The target is profilin.

Target sequence: MSWQSYVDNLMADGSCQDSAIVGYTDAKYVWAAHAGGTFSNITPQEIDVLIGKDRTSFFTNGMALGSKKCSVIRDSLHNEGDWTMDIRTKSQGGEPTYNITVGKAGKALVLVMGKEGVHGGQLNKKAFTMAEYLRKSGS

Starting nanobody, numbered sequentially rather than by an antibody scheme: QVQLQESGGGLVQPGGSLRLSCAASGSLISDYIVGWYRQAPGKQREPVAISLSETMLLYAEPVKGRFTISRDNAQNKVYLQMNSLKPEDTAVYYCWLDKIRSVSESWGQGTQVTVSS

Computed backbone of the complex, before any changes:
Amino acid sequence: MSWQSYVDNLMADGSCQDSAIVGYTDAKYVWAAHAGGTFSNITPQEIDVLIGKDRTSFFTNGMALGSKKCSVIRDSLHNEGDWTMDIRTKSQGGEPTYNITVGKAGKALVLVMGKEGVHGGQLNKKAFTMAEYLRKSGS
Amino acid sequence: QVQLQESGGGLVQPGGSLRLSCAASGSLISDYIVGWYRQAPGKQREPVAISLSETMLLYAEPVKGRFTISRDNAQNKVYLQMNSLKPEDTAVYYCWLDKIRSVSESWGQGTQVTVSS
């Protein structure tokens, strides 16, 4: 299965406006992303913030994903058995905010961004389930 | 502990169809990632179709467009609809369940599919 097929699968039920598979070990860059979405622009520096040992500064300072400014809502990315992180976009001109979940596999991160009104719990389950499958499969 | 019973395998001509069924007992499949693997003689077992959820479905490239995985949570069953069968599809097909948020997986004993030309 190709990395793009995982992205397409995450998009299939219409709940997400964006998704991506992102490497965080040796191949630290976007492996696949929804075309025209924000996640396709994620940088290695942004990946470093996501997976970094400092798990407190981003609650005060926020973070960026594909240059989109975000707030961190909940972090369990390095917690065994959870491996998820919940994030929300910041409004930058009166636009709606959108929920994001990051799920951590062994070599890759699964990112999903919901459409307006899609709750974080739904996105968390989606990201967790895909990341768990990838981890078990060696990725 | 989940127990799996596969059925629906058999001999079929090229271009034919088969529907594999997997009945699960001992737990609800809604708590599981479910799928079908196959193993041809002399080859390693490979994933064929995986249902991460009712809407997140993954297919191996050789079967994409020909095979469809589905589940019936009410009857606790997993299905594989196999259309346009080819001799290359000849293998033992295994039902597979992997519990979400757990390290528990279960395998069926397998059902033989033979596509004879």

The structures and binding effects described here may be plausible, but all are computed and none is measured.

Versus the starting sequence, Y59L is predicted to bind about equally well. Tyr59, in the binder's CDR2, only grazes profilin's Met1, and leucine does the same, so the interface changes little. The starting design remains the parent sequence, the best so far and the basis for the next mutant.

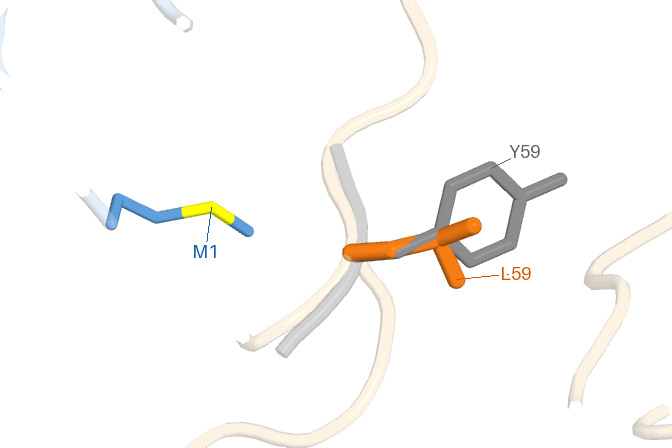
Y59L beside profilin's Met1, with the old side chain in gray, the new one in orange and the target in blue. Here and below, any dashes link polar atoms that lie close in one sampled model; the text counts only contacts that most of the models share.

Checked in silico, I33L looks like an upgrade. In CDR1, Ile33 rests against profilin's Thr129, whereas leucine lies against Tyr133, one helical turn along. Moving the branch point outward probably lets this hydrophobic side chain fit against the aromatic ring. I33L joins the parent sequence.

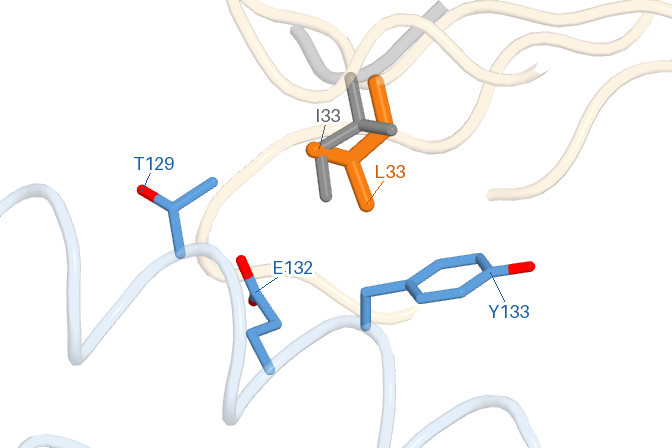
I33L with profilin's Thr129, Glu132 and Tyr133.

The I50L mutant looks like a step backward in the predictions. Either side chain at this CDR2 position meets profilin's Tyr133, but with leucine the binder's Trp96 loses its own contact with that ring. Isoleucine's shape may be what lets both share the tyrosine, and the parent sequence keeps it.

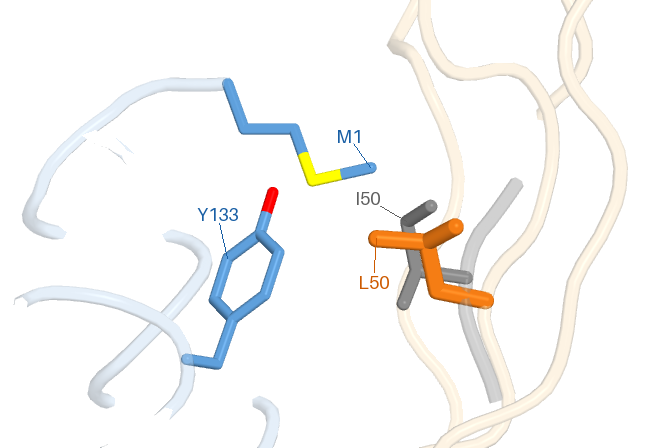
I50L with profilin's Met1 and Tyr133.

Versus the parent sequence, L58S is predicted to bind far worse. Leu58 in CDR2 nestles among profilin's Met1, Tyr6, Asn9 and Tyr133, spanning the N-terminal region and the C-terminal helix. The serine mutant yields no reliable model of the complex, so its contacts are unknown. A small polar group presumably leaves this largely hydrophobic site unfilled, and Leu58 stays.

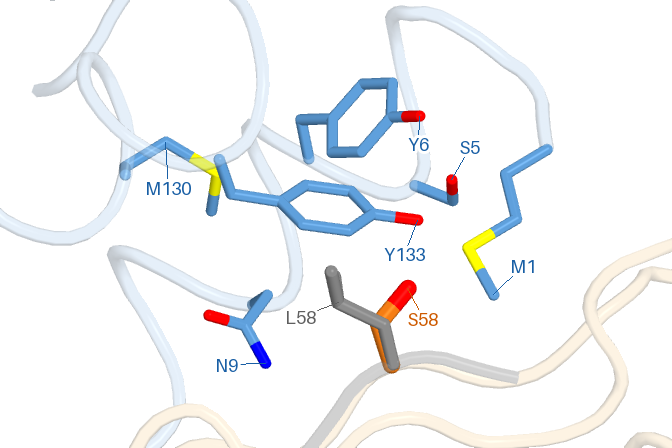
L58S laid onto the parent's pose, with profilin's Met1, Tyr6, Asn9 and Tyr133 among the residues drawn.

Checked computationally, R101M in CDR3 looks like a downgrade. Methionine preserves both the packing against profilin's Phe128 and the backbone hydrogen bond to its Glu132, and the binder's Met56 even gains a contact with the target's Thr129. These contacts do not explain the decline, though losing a positive charge near the acidic glutamate might. Arg101 is retained.

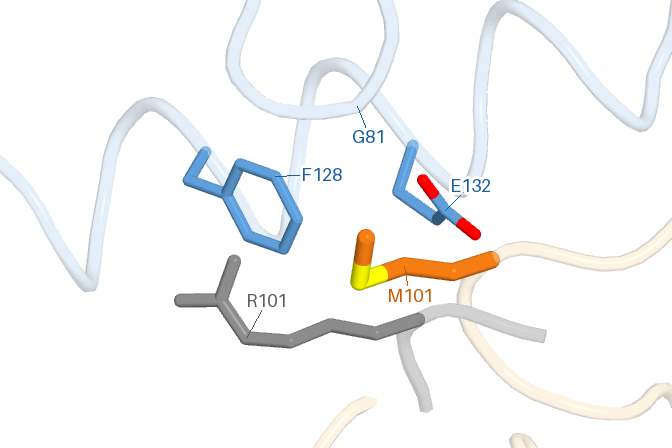
R101M with profilin's Gly81, Phe128 and Glu132.

As modelled, the D98Q mutant looks like a large step backward. Asp98 in CDR3 forms a salt bridge with profilin's Lys136, while glutamine merely leans on the lysine. The binder also loses the backbone hydrogen bond from Lys99 to that lysine, and its Leu33 and Met56 part from the target's Tyr133 and Met130, respectively. New contacts from its Thr55 and Met56 to profilin's Asp13 and Thr129 do not compensate. Such scattered changes suggest that the longer side chain shifts the whole interface, so charge need not be the cause. The substitution is dropped.

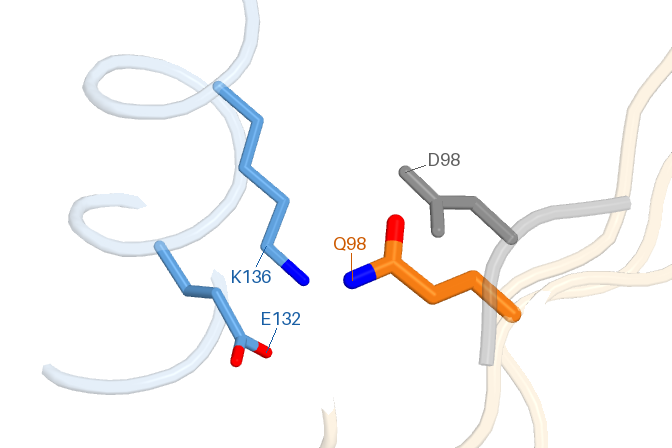
D98Q with profilin's Glu132 and Lys136.

Against the parent sequence, M56L is expected to bind much worse. Met56 in CDR2 lies against Lys126 and Met130 of profilin's C-terminal helix. Leucine still reaches the target's Met130 but trades Lys126 for Asn9 and Leu10 on the N-terminal helix. A long, flexible, unbranched chain seems to suit this spot better, and Met56 stays.

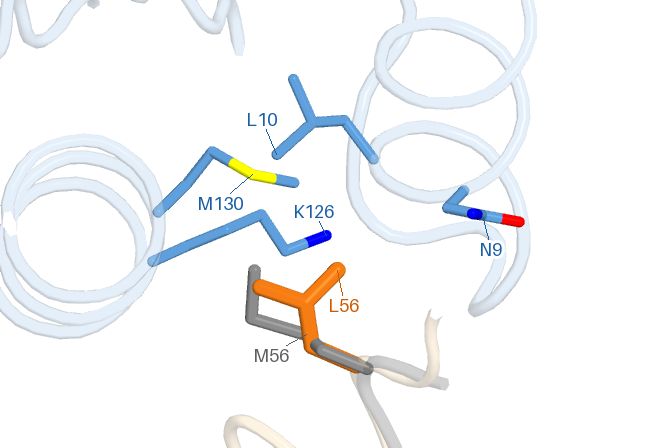
M56L with profilin's Asn9, Leu10, Lys126 and Met130.

In silico, L52N looks like a severe downgrade. Leu52 in CDR2 covers profilin's Met130 and Tyr133, and with asparagine the binder cannot be placed with confidence. The two side chains are similar in size, which suggests that this patch favors leucine's nonpolar surface. The parent sequence is unchanged.

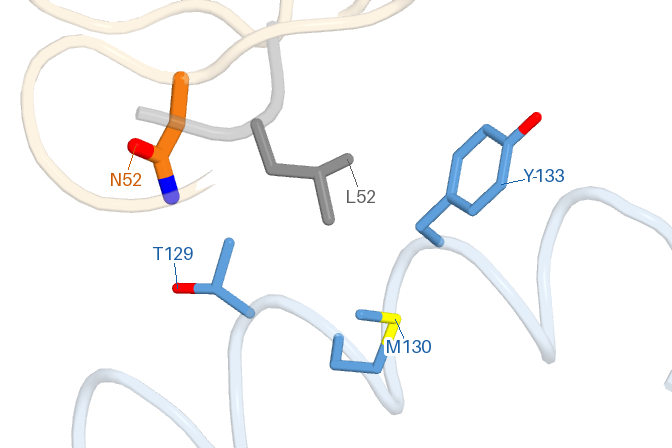
L52N laid onto the parent's pose, with profilin's Thr129, Met130 and Tyr133.

The Y59F mutant looks like a step backward in the computed comparison. Phenylalanine, like tyrosine, only brushes profilin's Met1, so the contacts offer no explanation. Loss of the hydroxyl alone cannot account for it either, since leucine is tolerated here. The binder keeps Tyr59.

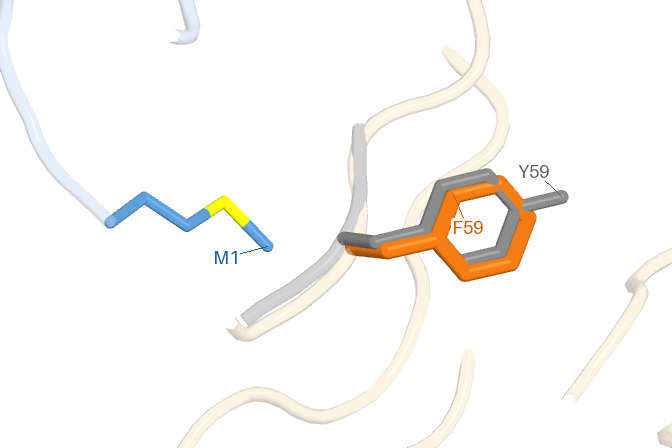
Y59F beside profilin's Met1.

Versus the parent sequence, S102F is predicted to bind about as well. This CDR3 position makes a backbone hydrogen bond to profilin's Lys136 with either residue. An interaction through the main chain probably cares little about the side chain, even a much larger one. The substitution is not carried forward.

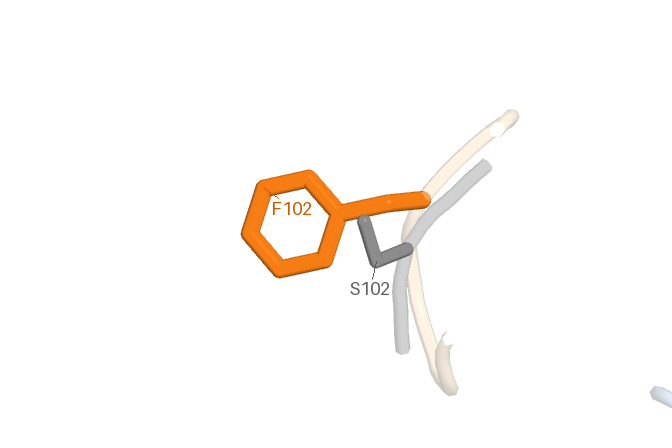
S102F, with no profilin residue near enough to be drawn.

Checked in silico, T55V looks like a downgrade. Thr55 in CDR2 makes only glancing contact with profilin's Asp13, as does the similarly shaped valine. A hydroxyl may be a better neighbor for the carboxylate than a methyl group, but the contacts show no clear cause. Thr55 stays.

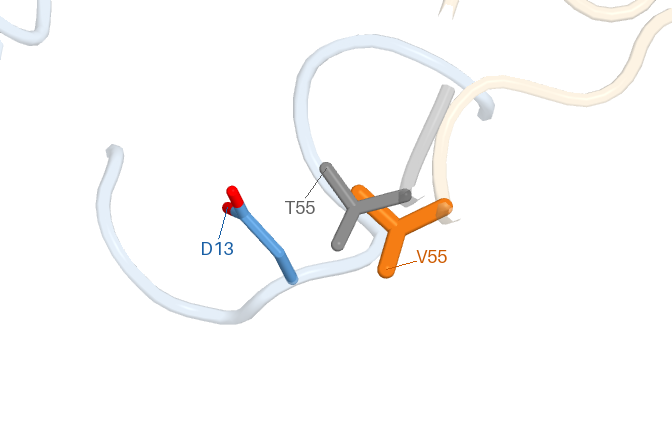
T55V beside profilin's Asp13.

The L52R mutant looks like a major predicted setback. No trustworthy bound arrangement emerges once arginine replaces the leucine that sits on profilin's Met130 and Tyr133. A long, charged side chain probably fits this nonpolar patch poorly, and the mutant is set aside.

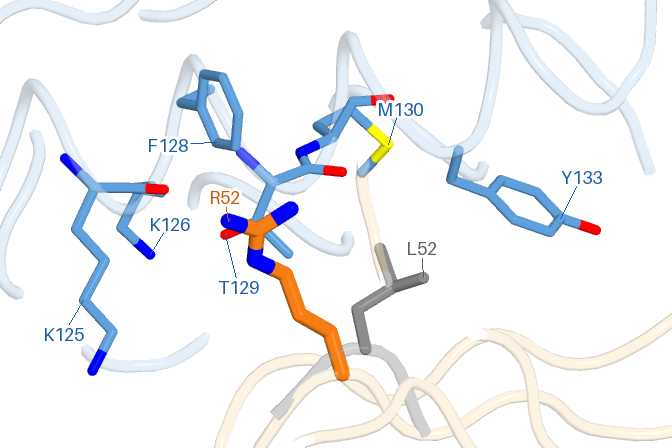
L52R laid onto the parent's pose, with profilin's Lys125, Lys126, Phe128, Thr129, Met130 and Tyr133.

Compared with the parent sequence, L58W is computed to bind far worse. Leucine fits among profilin's Met1, Tyr6, Asn9 and Tyr133, whereas the placement of the tryptophan mutant is uncertain. Taken with the serine result, this suggests a site that needs hydrophobic filling but has no room for an indole. Leu58 is kept.

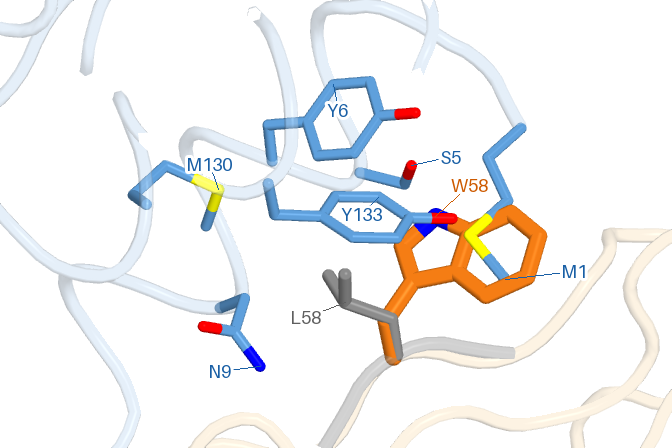
L58W laid onto the parent's pose, with profilin's Met1, Ser5, Tyr6, Asn9, Met130 and Tyr133.

Checked computationally, L52P looks like a steep downgrade. The leucine that meets profilin's Met130 and Tyr133 is gone, and again there is no dependable model of the complex. Proline lacks leucine's reach and may also distort the CDR2 backbone. The parent sequence retains Leu52.

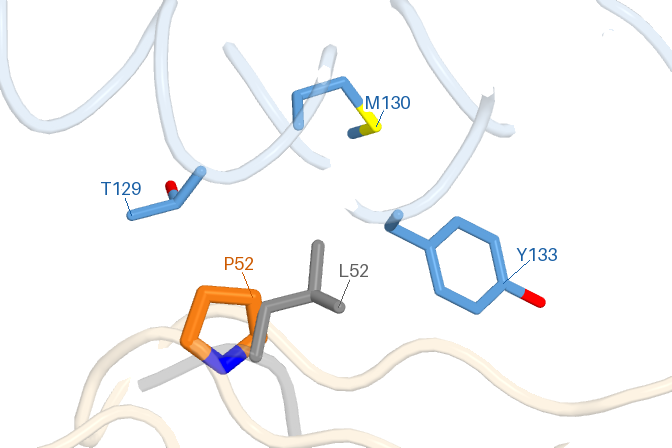
L52P with profilin's Thr129, Met130 and Tyr133.

The D98S mutant looks like an improvement in the predictions. Serine replaces the salt bridge to profilin's Lys136 with a hydrogen bond, so a negative charge appears dispensable. Given glutamine's poor showing, the likely requirement is a short polar side chain that engages the lysine without displacing its neighbors. D98S joins the parent sequence.

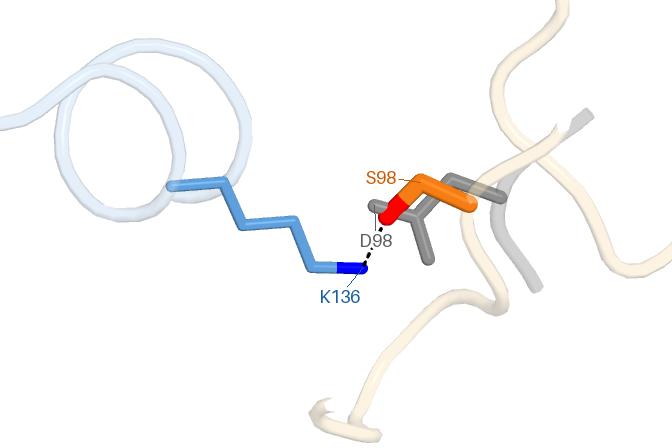
D98S beside profilin's Lys136.

Versus the parent sequence, the double mutant carrying L28G and S53T is predicted to bind better. Position 28 in CDR1 has no consistent contact with profilin as either leucine or glycine. Ser53 in CDR2 also has none, while threonine just skims the target's Lys125 and Thr129. Elsewhere, the binder's Ile100 gains packing against profilin's Phe128. A subtle adjustment of the loops may be responsible, but neither substitution is tested alone, so neither can take the credit. Both are kept.

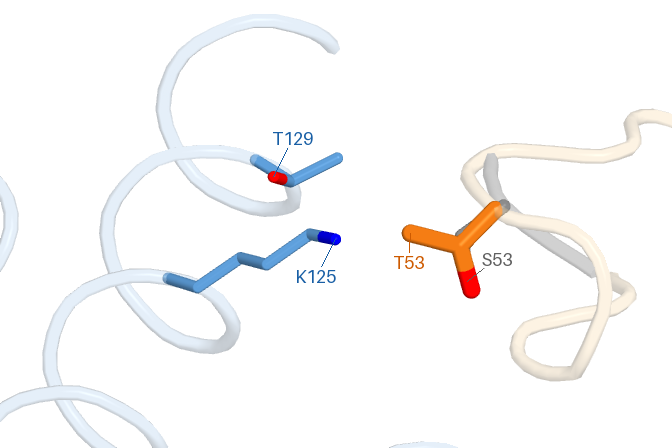
S53T with profilin's Lys125 and Thr129.

The best design overall carries L28G, I33L, S53T and D98S. It is predicted to bind far better than the starting nanobody, and its interface is modelled with confidence.

Final sequence: QVQLQESGGGLVQPGGSLRLSCAASGSGISDYLVGWYRQAPGKQREPVAISLTETMLLYAEPVKGRFTISRDNAQNKVYLQMNSLKPEDTAVYYCWLSKIRSVSESWGQGTQVTVSS

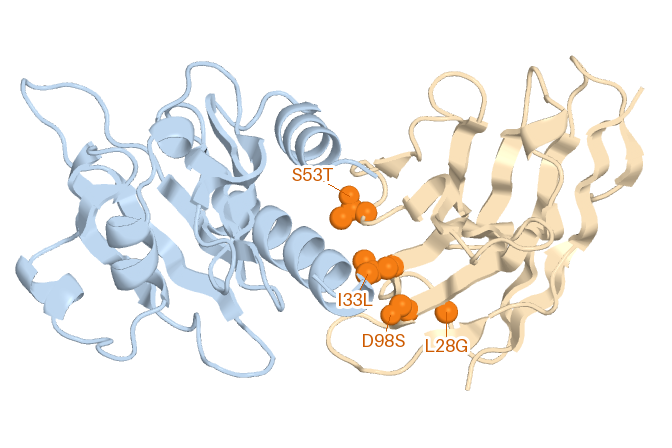
The whole final complex, with profilin in pale blue, the nanobody in pale orange and the side chains that differ from the start as orange spheres.

The predictions favor a binder that lays closely fitted hydrophobic side chains across profilin's N- and C-terminal helices. The target's Tyr133 is the hub, contacted by the binder's Leu33, Ile50, Leu52, Leu58 and Trp96. Shape matters as well as hydrophobicity: leucine is preferred to isoleucine at binder position 33, and the reverse holds at 50. Leucine is also favored at 52, against profilin's Met130, and at 58, against its Met1, Tyr6 and Asn9. Position 56 does better with a flexible methionine that spans the target's Lys126 and Met130.

Around this core, the predictions favor a short polar residue at binder position 98 facing profilin's Lys136, with serine the best of those tried. Backbone hydrogen bonds link the binder's Lys99 and Ser102 to the same lysine, and its Leu57 to the target's Asn9. The binder's Ile100 and Arg101 cover profilin's Phe128, and the arginine also hydrogen-bonds with the target's Gly81 and Glu132. Gly28 and Thr53 in the binder are supported only as a pair.

The substitutions the predictions most disfavor are asparagine, arginine or proline at 52, a much smaller or bulkier residue at 58, leucine at 56 and glutamine at 98. R101M, T55V and Y59F carry smaller predicted costs, the last two showing that even a conservative change at the rim of the interface needs checking.